Reading a nanobody interface with condensin subunit 1

The target is condensin complex subunit 1 from Thanatephorus cucumeris, possibly just one domain of it. The site is almost entirely helical and rich in charged side chains.

Target sequence: MKDEVIRINVYKVICAAVKHHDHAQSAQTLIMQSVQLHEHLSEPMAEVLSILGRDYDYPQLTEAIMRELGNKTFNAQDTKTPRSFSKFLLRLTTEVPRLILTQFPLIQNHIDSESYTMRMALVEIVGLLIKEVAEDELFEKEAKRKTS

Starting nanobody: QVQLQESGGGLVQAGGSLRLSCAASGRTFRIFVMGWFRKAPGKEREFVAAIRWRDGKTYYADSVKGRFAFSRDNAKNTVYLQMNSLKPEDTAVYYCVAKVNRARPGLDEDNFDYWGQGTQVTVSS

The two are predicted to dock like this:
Amino acid sequence: MKDEVIRINVYKVICAAVKHHDHAQSAQTLIMQSVQLHEHLSEPMAEVLSILGRDYDYPQLTEAIMRELGNKTFNAQDTKTPRSFSKFLLRLTTEVPRLILTQFPLIQNHIDSESYTMRMALVEIVGLLIKEVAEDELFEKEAKRKTS
Amino acid sequence: QVQLQESGGGLVQAGGSLRLSCAASGRTFRIFVMGWFRKAPGKEREFVAAIRWRDGKTYYADSVKGRFAFSRDNAKNTVYLQMNSLKPEDTAVYYCVAKVNRARPGLDEDNFDYWGQGTQVTVSS
């Protein structure tokens, strides 16, 4: 638990620096390179983006990254890079599903990707987004019942 | 895990105001809803107010509508309950609560996963 708390606090410092010092382009480059080259960083980078978008109200970096990712092409022989971006996208969707729902058109072309890994990632993302909407609607229905 | 710390309780005359605060720490990125319950002597715990984290939509018990206002500060992971036009029947221990589990929708007591220690609000006549 200590290591997790320290890690989250470090991510919060990075997020504050990005928002207050306008380092968005450098952060975008770092995140995209980290995920592309180092699969073990895919989920940490998604966590940084989720904190920035949710807690610091800075969705612009996530949008820029989704646009860049939507412009990438993965051929059928790519194995490591599609796996890394798949983990990145799935974790990000789990953490900030409403943000990804609004930005889904930017990446939806990968449902037709030559990469099987990317196609399956997009299918799973759609499933996660449907679940988010359903759970949110059920909560609203029950909350209105309690408070009406 | 999420830890909740209330503050701002106290003694106030009827018709007066208080502002409760609740700071969340830990795995706060998982919070779906934050809220307040209260427990008065001889009564069951009752729902007071809630805020859905993603969009800030607020929900109030009928007994406090129009008098209490719930707000948040996302960057500080802190919520505030502004309590105006206080009545003696608002006297209670107020508990900050957080919901991370989405599988049990609703605002019932057992739908909330984390509870603060409570802060006493006493409204004198």
């Amino acid at each position: 638990m200590k290591d997790e708390v320290i890690r989250i606090n470090v991510y919060k410092v990075i997020c504050a620096a990005v928002k207050h010092h306008d380092h968005a382009q450098s952060a975008q480059t770092l995140i995209m390179q980290s995920v592309q080259l180092h699969e073990h960083l895919s989920e940490p980078m998604a966590e940084v983006l989720s904190i920035l978008g949710r807690d610091y109200d800075y969705p612009q970096l996530t949008e820029a990254i989704m646009r860049e990712l939507g412009n990438k092409t993965f051929n059928a022989q790519d194995t490591k890079t599609p796996r890394s971006f798949s983990k990145f996208l799935l974790r990000l969707t789990t953490e900030v599903p409403r943000l990804i729902l609004t930005q889904f058109p930017l990446i939806q072309n990968h449902i037709d990707s030559e990469s099987y890994t990317m196609r399956m990632a997009l299918v799973e993302i759609v499933g996660l987004l449907i679940k988010e909407v359903a759970e949110d609607e059920l909560f609203e229905k029950e909350a209105k019942r309690k408070t009406s | 895990q999420v830890q909740l710390q209330e503050s701002g309780g106290g003694l106030v005359q009827a018709g007066g105001s208080l502002r409760l605060s609740c700071a969340a720490s830990g795995r706060t990125f998982r919070i779906f809803v934050m809220g307040w319950f209260r427990k008065a002597p001889g009564k069951e715990r009752e729902f007071v107010a809630a805020i859905r984290w993603r969009d800030g939509k607020t929900y109030y018990a009928d007994s406090v509508k129009g008098r209490f206002a719930f707000s948040r500060d996302n960057a500080k992971n802190t919520v505030y309950l502004q309590m105006n036009s206080l009545k003696p029947e608002d006297t209670a221990v107020y508990y900050c609560v957080a919901k991370v589990n989405r599988a049990r929708p609703g605002l019932d007591e057992d739908n909330f996963d984390y509870w603060g220690q409570g802060t006493q609000v006493t409204v004198s006549s």

All structures and binding effects here come from computation, not experiment. Numbering runs sequentially along each chain, without an antibody scheme. Mutations are always in the binder, and each round is compared with the parent, the best design so far.

Round 1 changes arginine 30 to tyrosine in CDR1 and arginine 102 to tyrosine in CDR3. The arginines form salt bridges with target Glu95 and Glu132, respectively. Is predicted binding better or worse?

Result: Far worse. No reliable pose emerges, perhaps because neutral rings cannot replace the charge pairs.

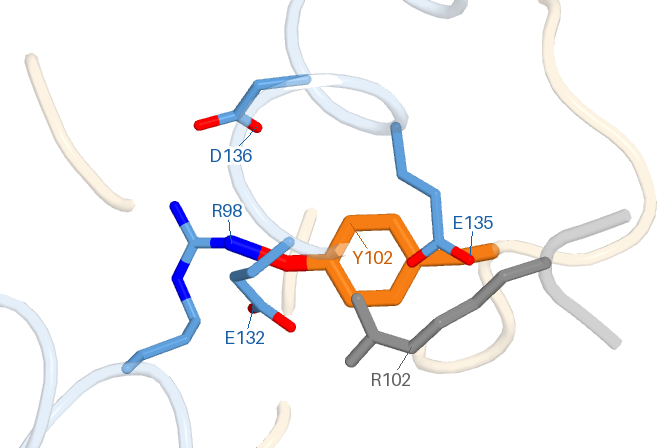
Arginine 102 to tyrosine near target Glu132 and Glu135, with the old side chain gray, the new one orange and target residues blue. The close-ups each come from a single predicted structure, whose polar contacts are dashed; a bond that most other predictions lack is treated as absent in the text.

Round 2 changes phenylalanine 32 to leucine in CDR1 and lysine 57 to histidine in CDR2. Phe32 rests against target Phe139, and Lys57 pairs with target Glu140. Is the variant likely to gain or lose affinity?

Result: It is predicted to lose affinity. Neither new residue keeps a steady contact, plausibly because both have less reach and histidine is mostly uncharged.

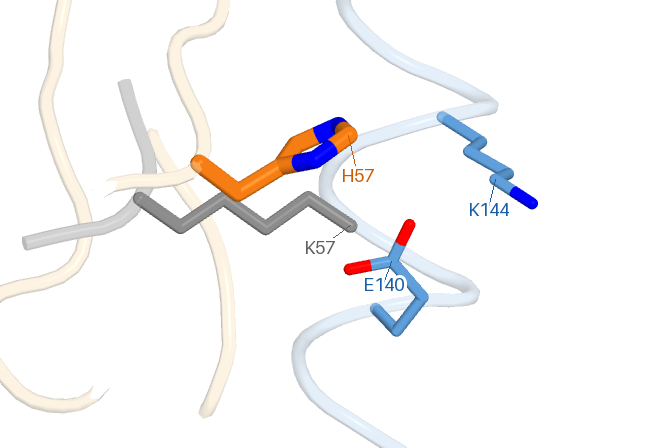
Lysine 57 to histidine near target Glu140 and Lys144.

Round 3 changes lysine 99 to phenylalanine and proline 105 to valine, both in CDR3. Lys99 grazes target Phe139, while Pro105 nestles against target Leu138, Phe139 and Glu142. True or false: variant and parent bind about equally?

Result: False; predicted binding is far worse. The pose is uncertain, and either mutation could disturb the loop's shape.

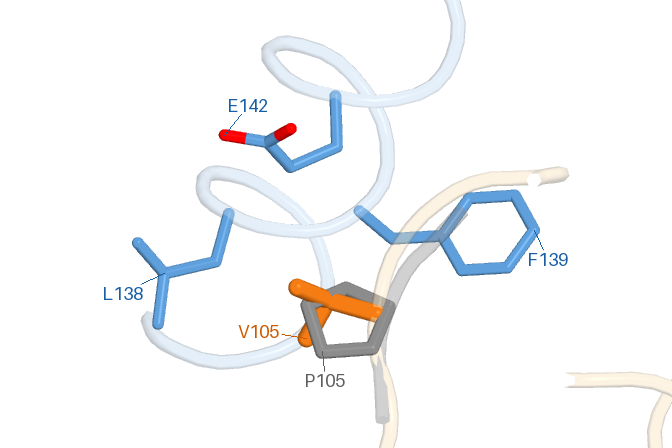
Proline 105 to valine near target Leu138, Phe139 and Glu142.

Round 4 changes phenylalanine 32 to methionine and, in CDR3, leucine 107 to phenylalanine. Both original residues touch target Phe139, and Leu107 also meets target Ala143 and Lys146. Does modelled binding improve or worsen?

Result: It worsens greatly, with no dependable pose. Removing one ring and adding another may spoil the fit around Phe139.

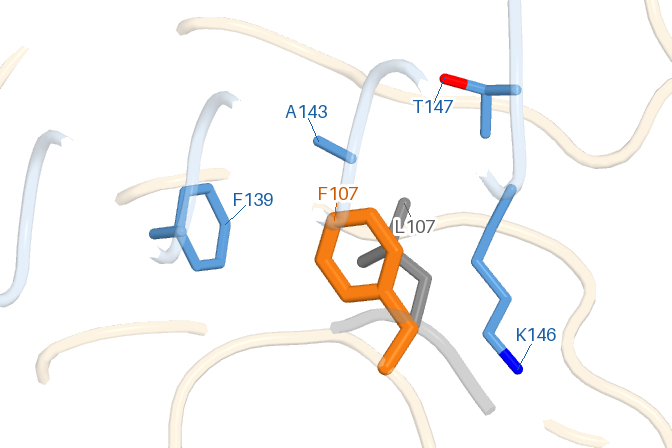
Leucine 107 to phenylalanine near target Phe139, Ala143 and Lys146.

Round 5 changes proline 105 to glutamine and leucine 107 to phenylalanine. The original pair flanks target Phe139. Should we expect a gain or a loss of affinity?

Result: A large predicted loss, with no settled pose. This patch may need compact, nonpolar partners, though neither mutation is tested alone.

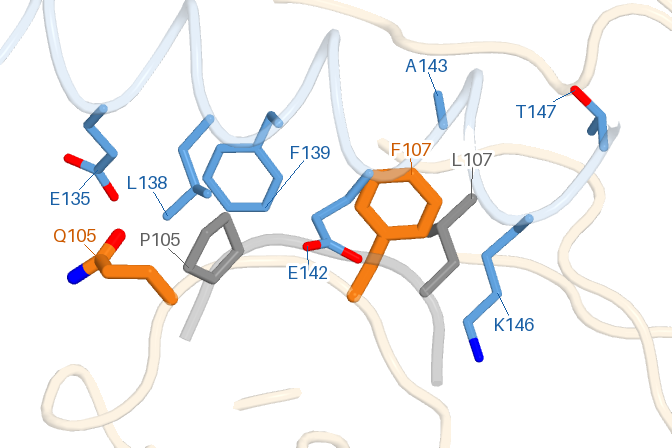
Proline 105 to glutamine and leucine 107 to phenylalanine near target Leu138, Phe139 and Ala143.

Round 6 changes arginine 30 to histidine and, in CDR3, glycine 106 to isoleucine. Arg30 pairs with target Glu95, and Gly106 brushes target Phe139 and Glu142. True or false: binding stays about equal?

Result: False; the variant is predicted to bind worse. Its placement is unreliable, and either lost charge or a crowded loop could be responsible.

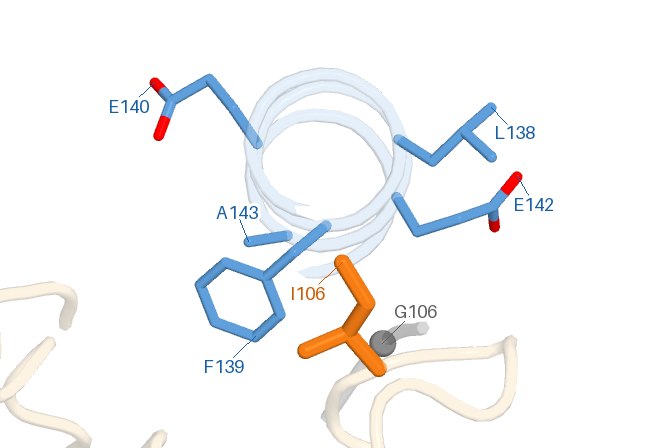
Glycine 106 to isoleucine, overlaid on the parent's pose near target Phe139 and Glu142.

Round 7 changes phenylalanine 32 to tyrosine and, in CDR2, arginine 54 to glycine. Phe32 touches target Phe139, while binder Arg54 pairs with target Asp136 but lies beside positively charged target Arg98. Is predicted binding better or worse?

Result: Better, and both mutations enter the parent. Tyr32 keeps the Phe139 contact and adds a hydrogen bond to Asp136, while Gly54 barely reaches Arg98. The new bond and relief of repulsion may outweigh the lost salt bridges, which include binder Arg30's with target Glu95.

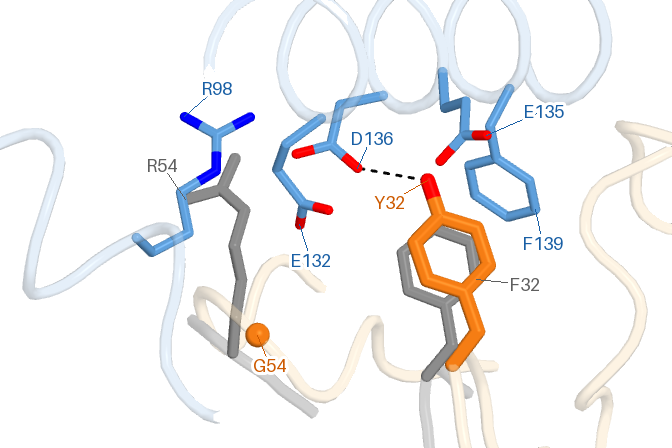
Phenylalanine 32 to tyrosine and arginine 54 to glycine near target Arg98, Asp136 and Phe139.

Round 8 changes arginine 27 to glutamine in CDR1 and glycine 54 to tyrosine. Arg27 forms a salt bridge with target Glu4, and Gly54 skims target Arg98. Is affinity likely to rise or fall?

Result: It is predicted to rise, and both mutations are kept. Gln27 hardly touches Glu4, but Tyr54 lies against target Arg98 and Asp136 and hydrogen bonds to the latter. A neutral, polar ring probably suits this spot between opposite charges.

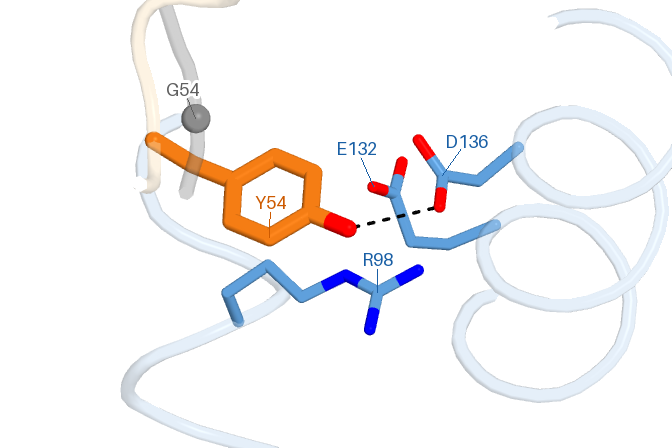
Glycine 54 to tyrosine near target Arg98 and Asp136.

Round 9 changes tyrosine 32 to phenylalanine and tyrosine 54 to arginine. Both tyrosines hydrogen bond to target Asp136. True or false: variant and parent bind about equally?

Result: False; predicted binding is worse. Phe32 retains only target Phe139, and binder Arg54 pairs with Asp136 but again sits beside target Arg98. That salt bridge apparently cannot replace what the tyrosines offer.

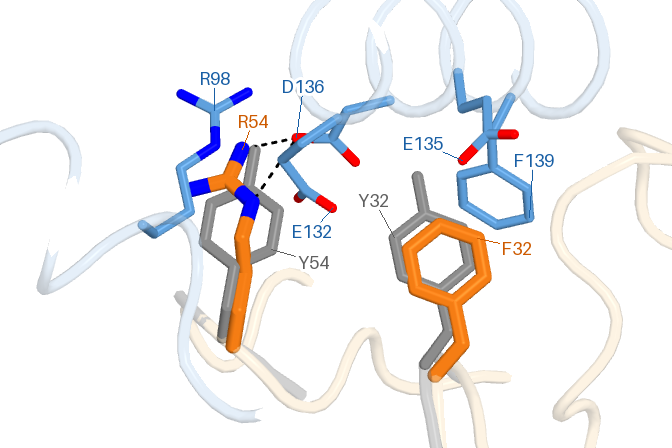
Tyrosine 32 to phenylalanine and tyrosine 54 to arginine near target Arg98, Asp136 and Phe139.

Round 10 changes tyrosine 54 to arginine and proline 105 to leucine. Tyr54 contacts target Arg98 and Asp136, and Pro105 contacts target Leu138, Phe139 and Glu142. Does modelled binding improve or worsen?

Result: It worsens greatly. Binder Arg54 forms salt bridges with target Glu132 and Asp136, yet faces Arg98, and Leu105 misses Phe139. Repulsion and poorer packing may both contribute.

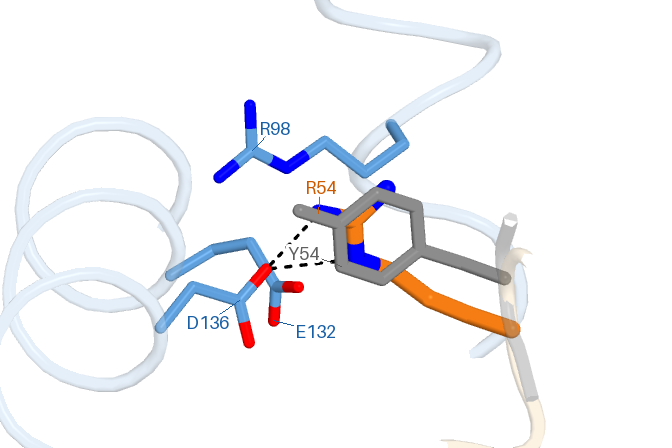
Tyrosine 54 to arginine near target Arg98, Glu132 and Asp136.

Round 11 changes phenylalanine 29 to lysine in CDR1 and leucine 107 to glutamate. Phe29 touches target Glu95 and bonds through its backbone to target Arg54, while Leu107 covers target Phe139, Ala143 and Lys146. Should we expect a gain or a loss of affinity?

Result: A large predicted loss, without a trustworthy pose. Despite opposite charges nearby, charged side chains probably replace this nonpolar packing poorly.

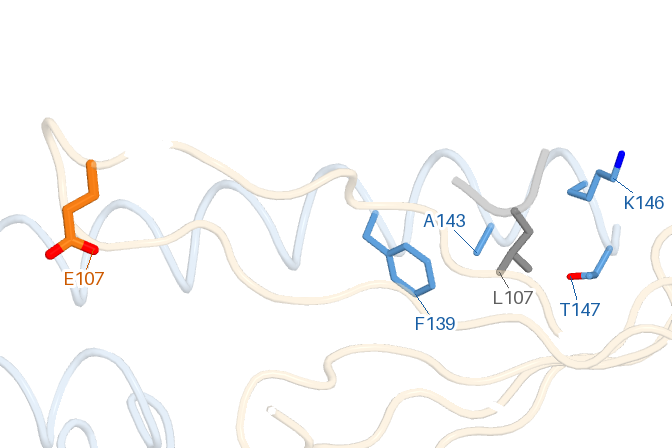
Leucine 107 to glutamate, overlaid on the parent's pose near target Phe139, Ala143 and Lys146.

Round 12 changes phenylalanine 29 to tyrosine and, in CDR3, alanine 103 to histidine. Phe29 contacts target Arg54 and Glu95, and Ala103 has no steady partner. True or false: binding stays about equal?

Result: False; predicted binding is better, and both mutations carry forward. Tyr29 keeps those contacts, hydrogen bonds to target Glu47 and settles against target Ser50 and Ile51. Binder Thr28 also gains a hydrogen bond to target Asp55. His103 only grazes target Glu135, so Tyr29 seems the likelier contributor, though it is not isolated.

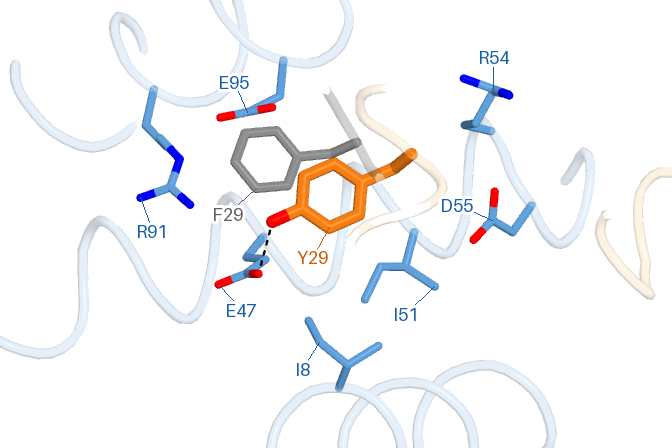
Phenylalanine 29 to tyrosine near target Glu47, Ile51, Arg54 and Glu95.

Round 13 changes tyrosine 29 to phenylalanine and glycine 106 to serine. Tyr29 hydrogen bonds to target Glu47, and Gly106 lightly touches target Phe139 and Glu142. Is predicted binding better or worse?

Result: Far worse. Phe29 loses target Glu47, Ser50 and Ile51 and meets target Ile8 instead, while Ser106 brushes only Glu142. The hydroxyl may hold the ring in place, although serine could also disturb CDR3.

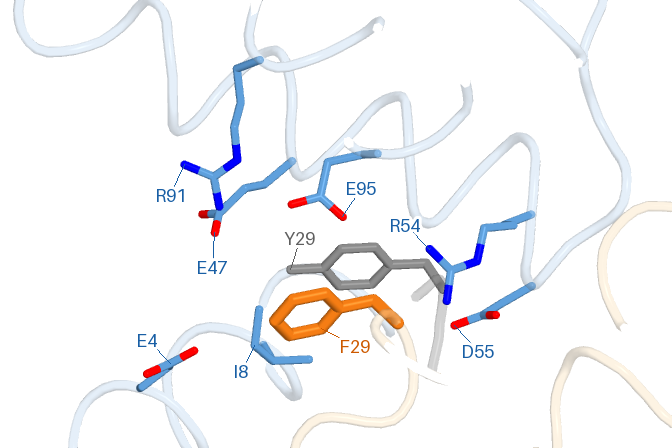
Tyrosine 29 to phenylalanine near target Ile8, Glu47 and Glu95.

Round 14 changes threonine 28 to aspartate and tyrosine 29 to methionine, both in CDR1. Thr28 hydrogen bonds to target Asp55, and Tyr29 to target Glu47. Is affinity likely to rise or fall?

Result: It is predicted to fall sharply, with no reliable pose. Aspartate may repel Asp55, and methionine has neither ring nor hydroxyl.

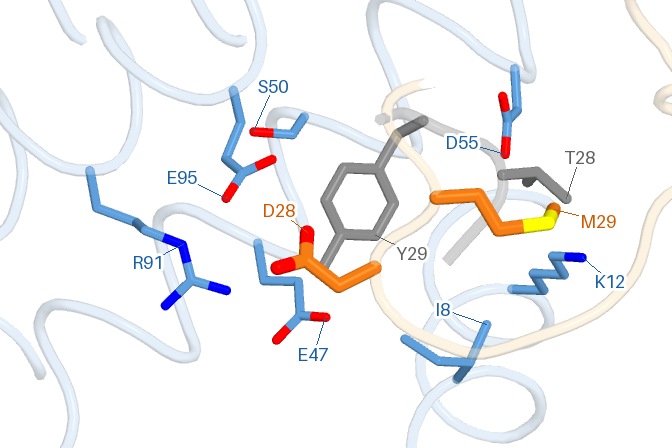
Threonine 28 to aspartate and tyrosine 29 to methionine, overlaid on the parent's pose near target Glu47 and Asp55.

Round 15 changes tyrosine 29 to lysine and glycine 106 to tryptophan. Tyr29 sits against target Glu47, Ser50 and Ile51, and Gly106 skims target Phe139 and Glu142. True or false: variant and parent bind about equally?

Result: False; predicted binding is far worse, and the pose is unresolved. Lysine lacks the ring's broad surface, and tryptophan may not fit.

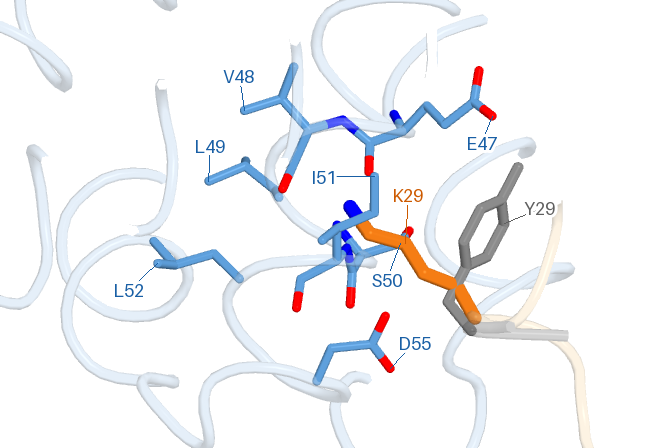
Tyrosine 29 to lysine, overlaid on the parent's pose near target Glu47, Ser50 and Ile51.

Round 16 changes tyrosine 29 to phenylalanine and tyrosine 32 to phenylalanine. The tyrosines hydrogen bond to target Glu47 and Asp136, respectively. Does modelled binding improve or worsen?

Result: It worsens greatly. Phe29 scarcely touches target Arg54 and Glu95, and Phe32 keeps only target Phe139. Just two hydroxyls are removed, suggesting that at least one is an important anchor.

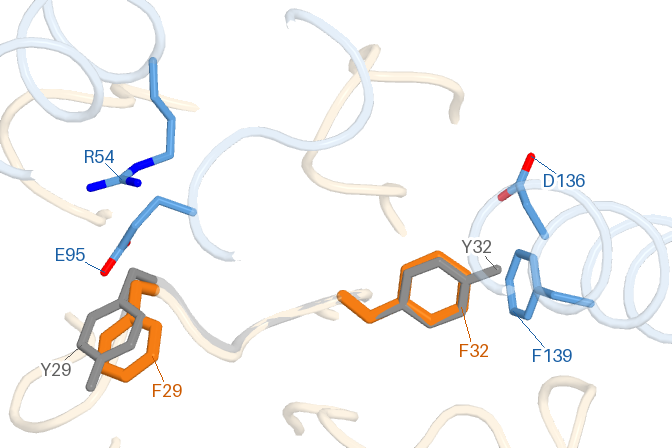
Tyrosine 29 to phenylalanine and tyrosine 32 to phenylalanine near target Arg54, Glu95, Asp136 and Phe139, with the parent overlaid on the new pose.

Round 17 changes tyrosine 29 to phenylalanine and tyrosine 54 to glycine. Tyr29 bonds to target Glu47, and Tyr54 spans target Arg98 and Asp136. Should we expect a gain or a loss of affinity?

Result: A large predicted loss. Both new residues make only glancing contacts. Glycine's earlier success probably reflects escape from arginine or its pairing with Tyr32, rather than a good fit.

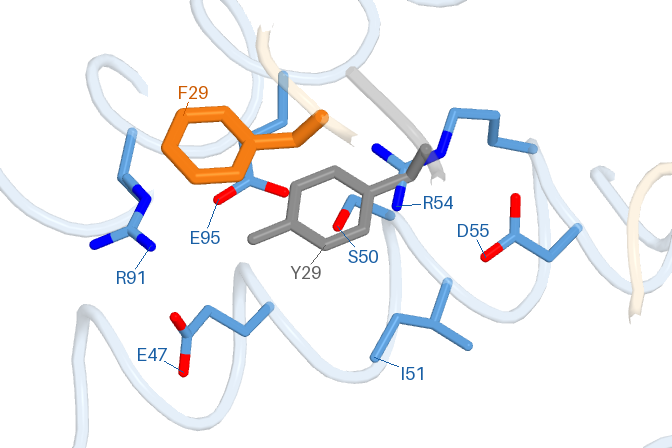
Tyrosine 29 to phenylalanine near target Glu47, Arg54 and Glu95.

Round 18 changes tyrosine 32 to phenylalanine and tyrosine 54 to phenylalanine. Both tyrosines hydrogen bond to target Asp136. True or false: binding stays about equal?

Result: False; predicted binding is far worse. Both rings keep their packing but lose those bonds, and binder Arg52 loses its salt bridge with Asp136. Aromatic bulk alone appears insufficient.

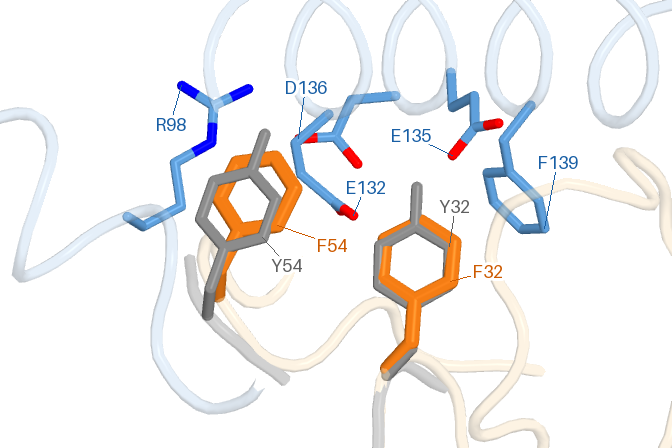
Tyrosine 32 to phenylalanine and tyrosine 54 to phenylalanine near target Arg98, Asp136 and Phe139.

The best design comes from round 12 and carries Gln27, Tyr29, Tyr32, Tyr54 and His103. It is predicted to bind far better than the start, with moderate confidence in its interface.

Final nanobody: QVQLQESGGGLVQAGGSLRLSCAASGQTYRIYVMGWFRKAPGKEREFVAAIRWYDGKTYYADSVKGRFAFSRDNAKNTVYLQMNSLKPEDTAVYYCVAKVNRHRPGLDEDNFDYWGQGTQVTVSS

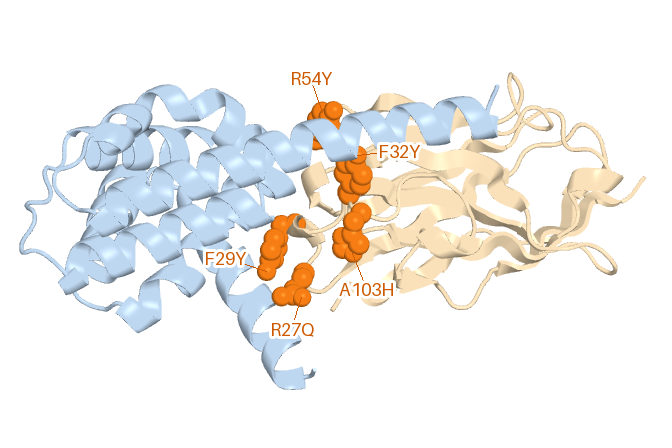
The whole final complex, with the target pale blue, the binder pale orange and side chains that differ from the start as orange spheres.

The predictions favor tyrosines that both pack and hydrogen bond to acidic residues: binder position 29 facing target Glu47, and positions 32 and 54 facing target Asp136. Around target Phe139, they favor keeping the compact Pro105, Gly106 and Leu107 of CDR3. The design also retains salt bridges from binder Arg52 to target Asp136 and Glu140, binder Lys57 to target Glu140, binder Arg102 to target Glu132, and binder Asp108 to target Lys146.

The predictions argue against removing the tyrosine hydroxyls, placing positive charge beside target Arg98 or an acid beside target Asp55, and adding bulk or charge at binder positions 105 to 107. Because every round pairs two mutations, each single-position preference remains an inference.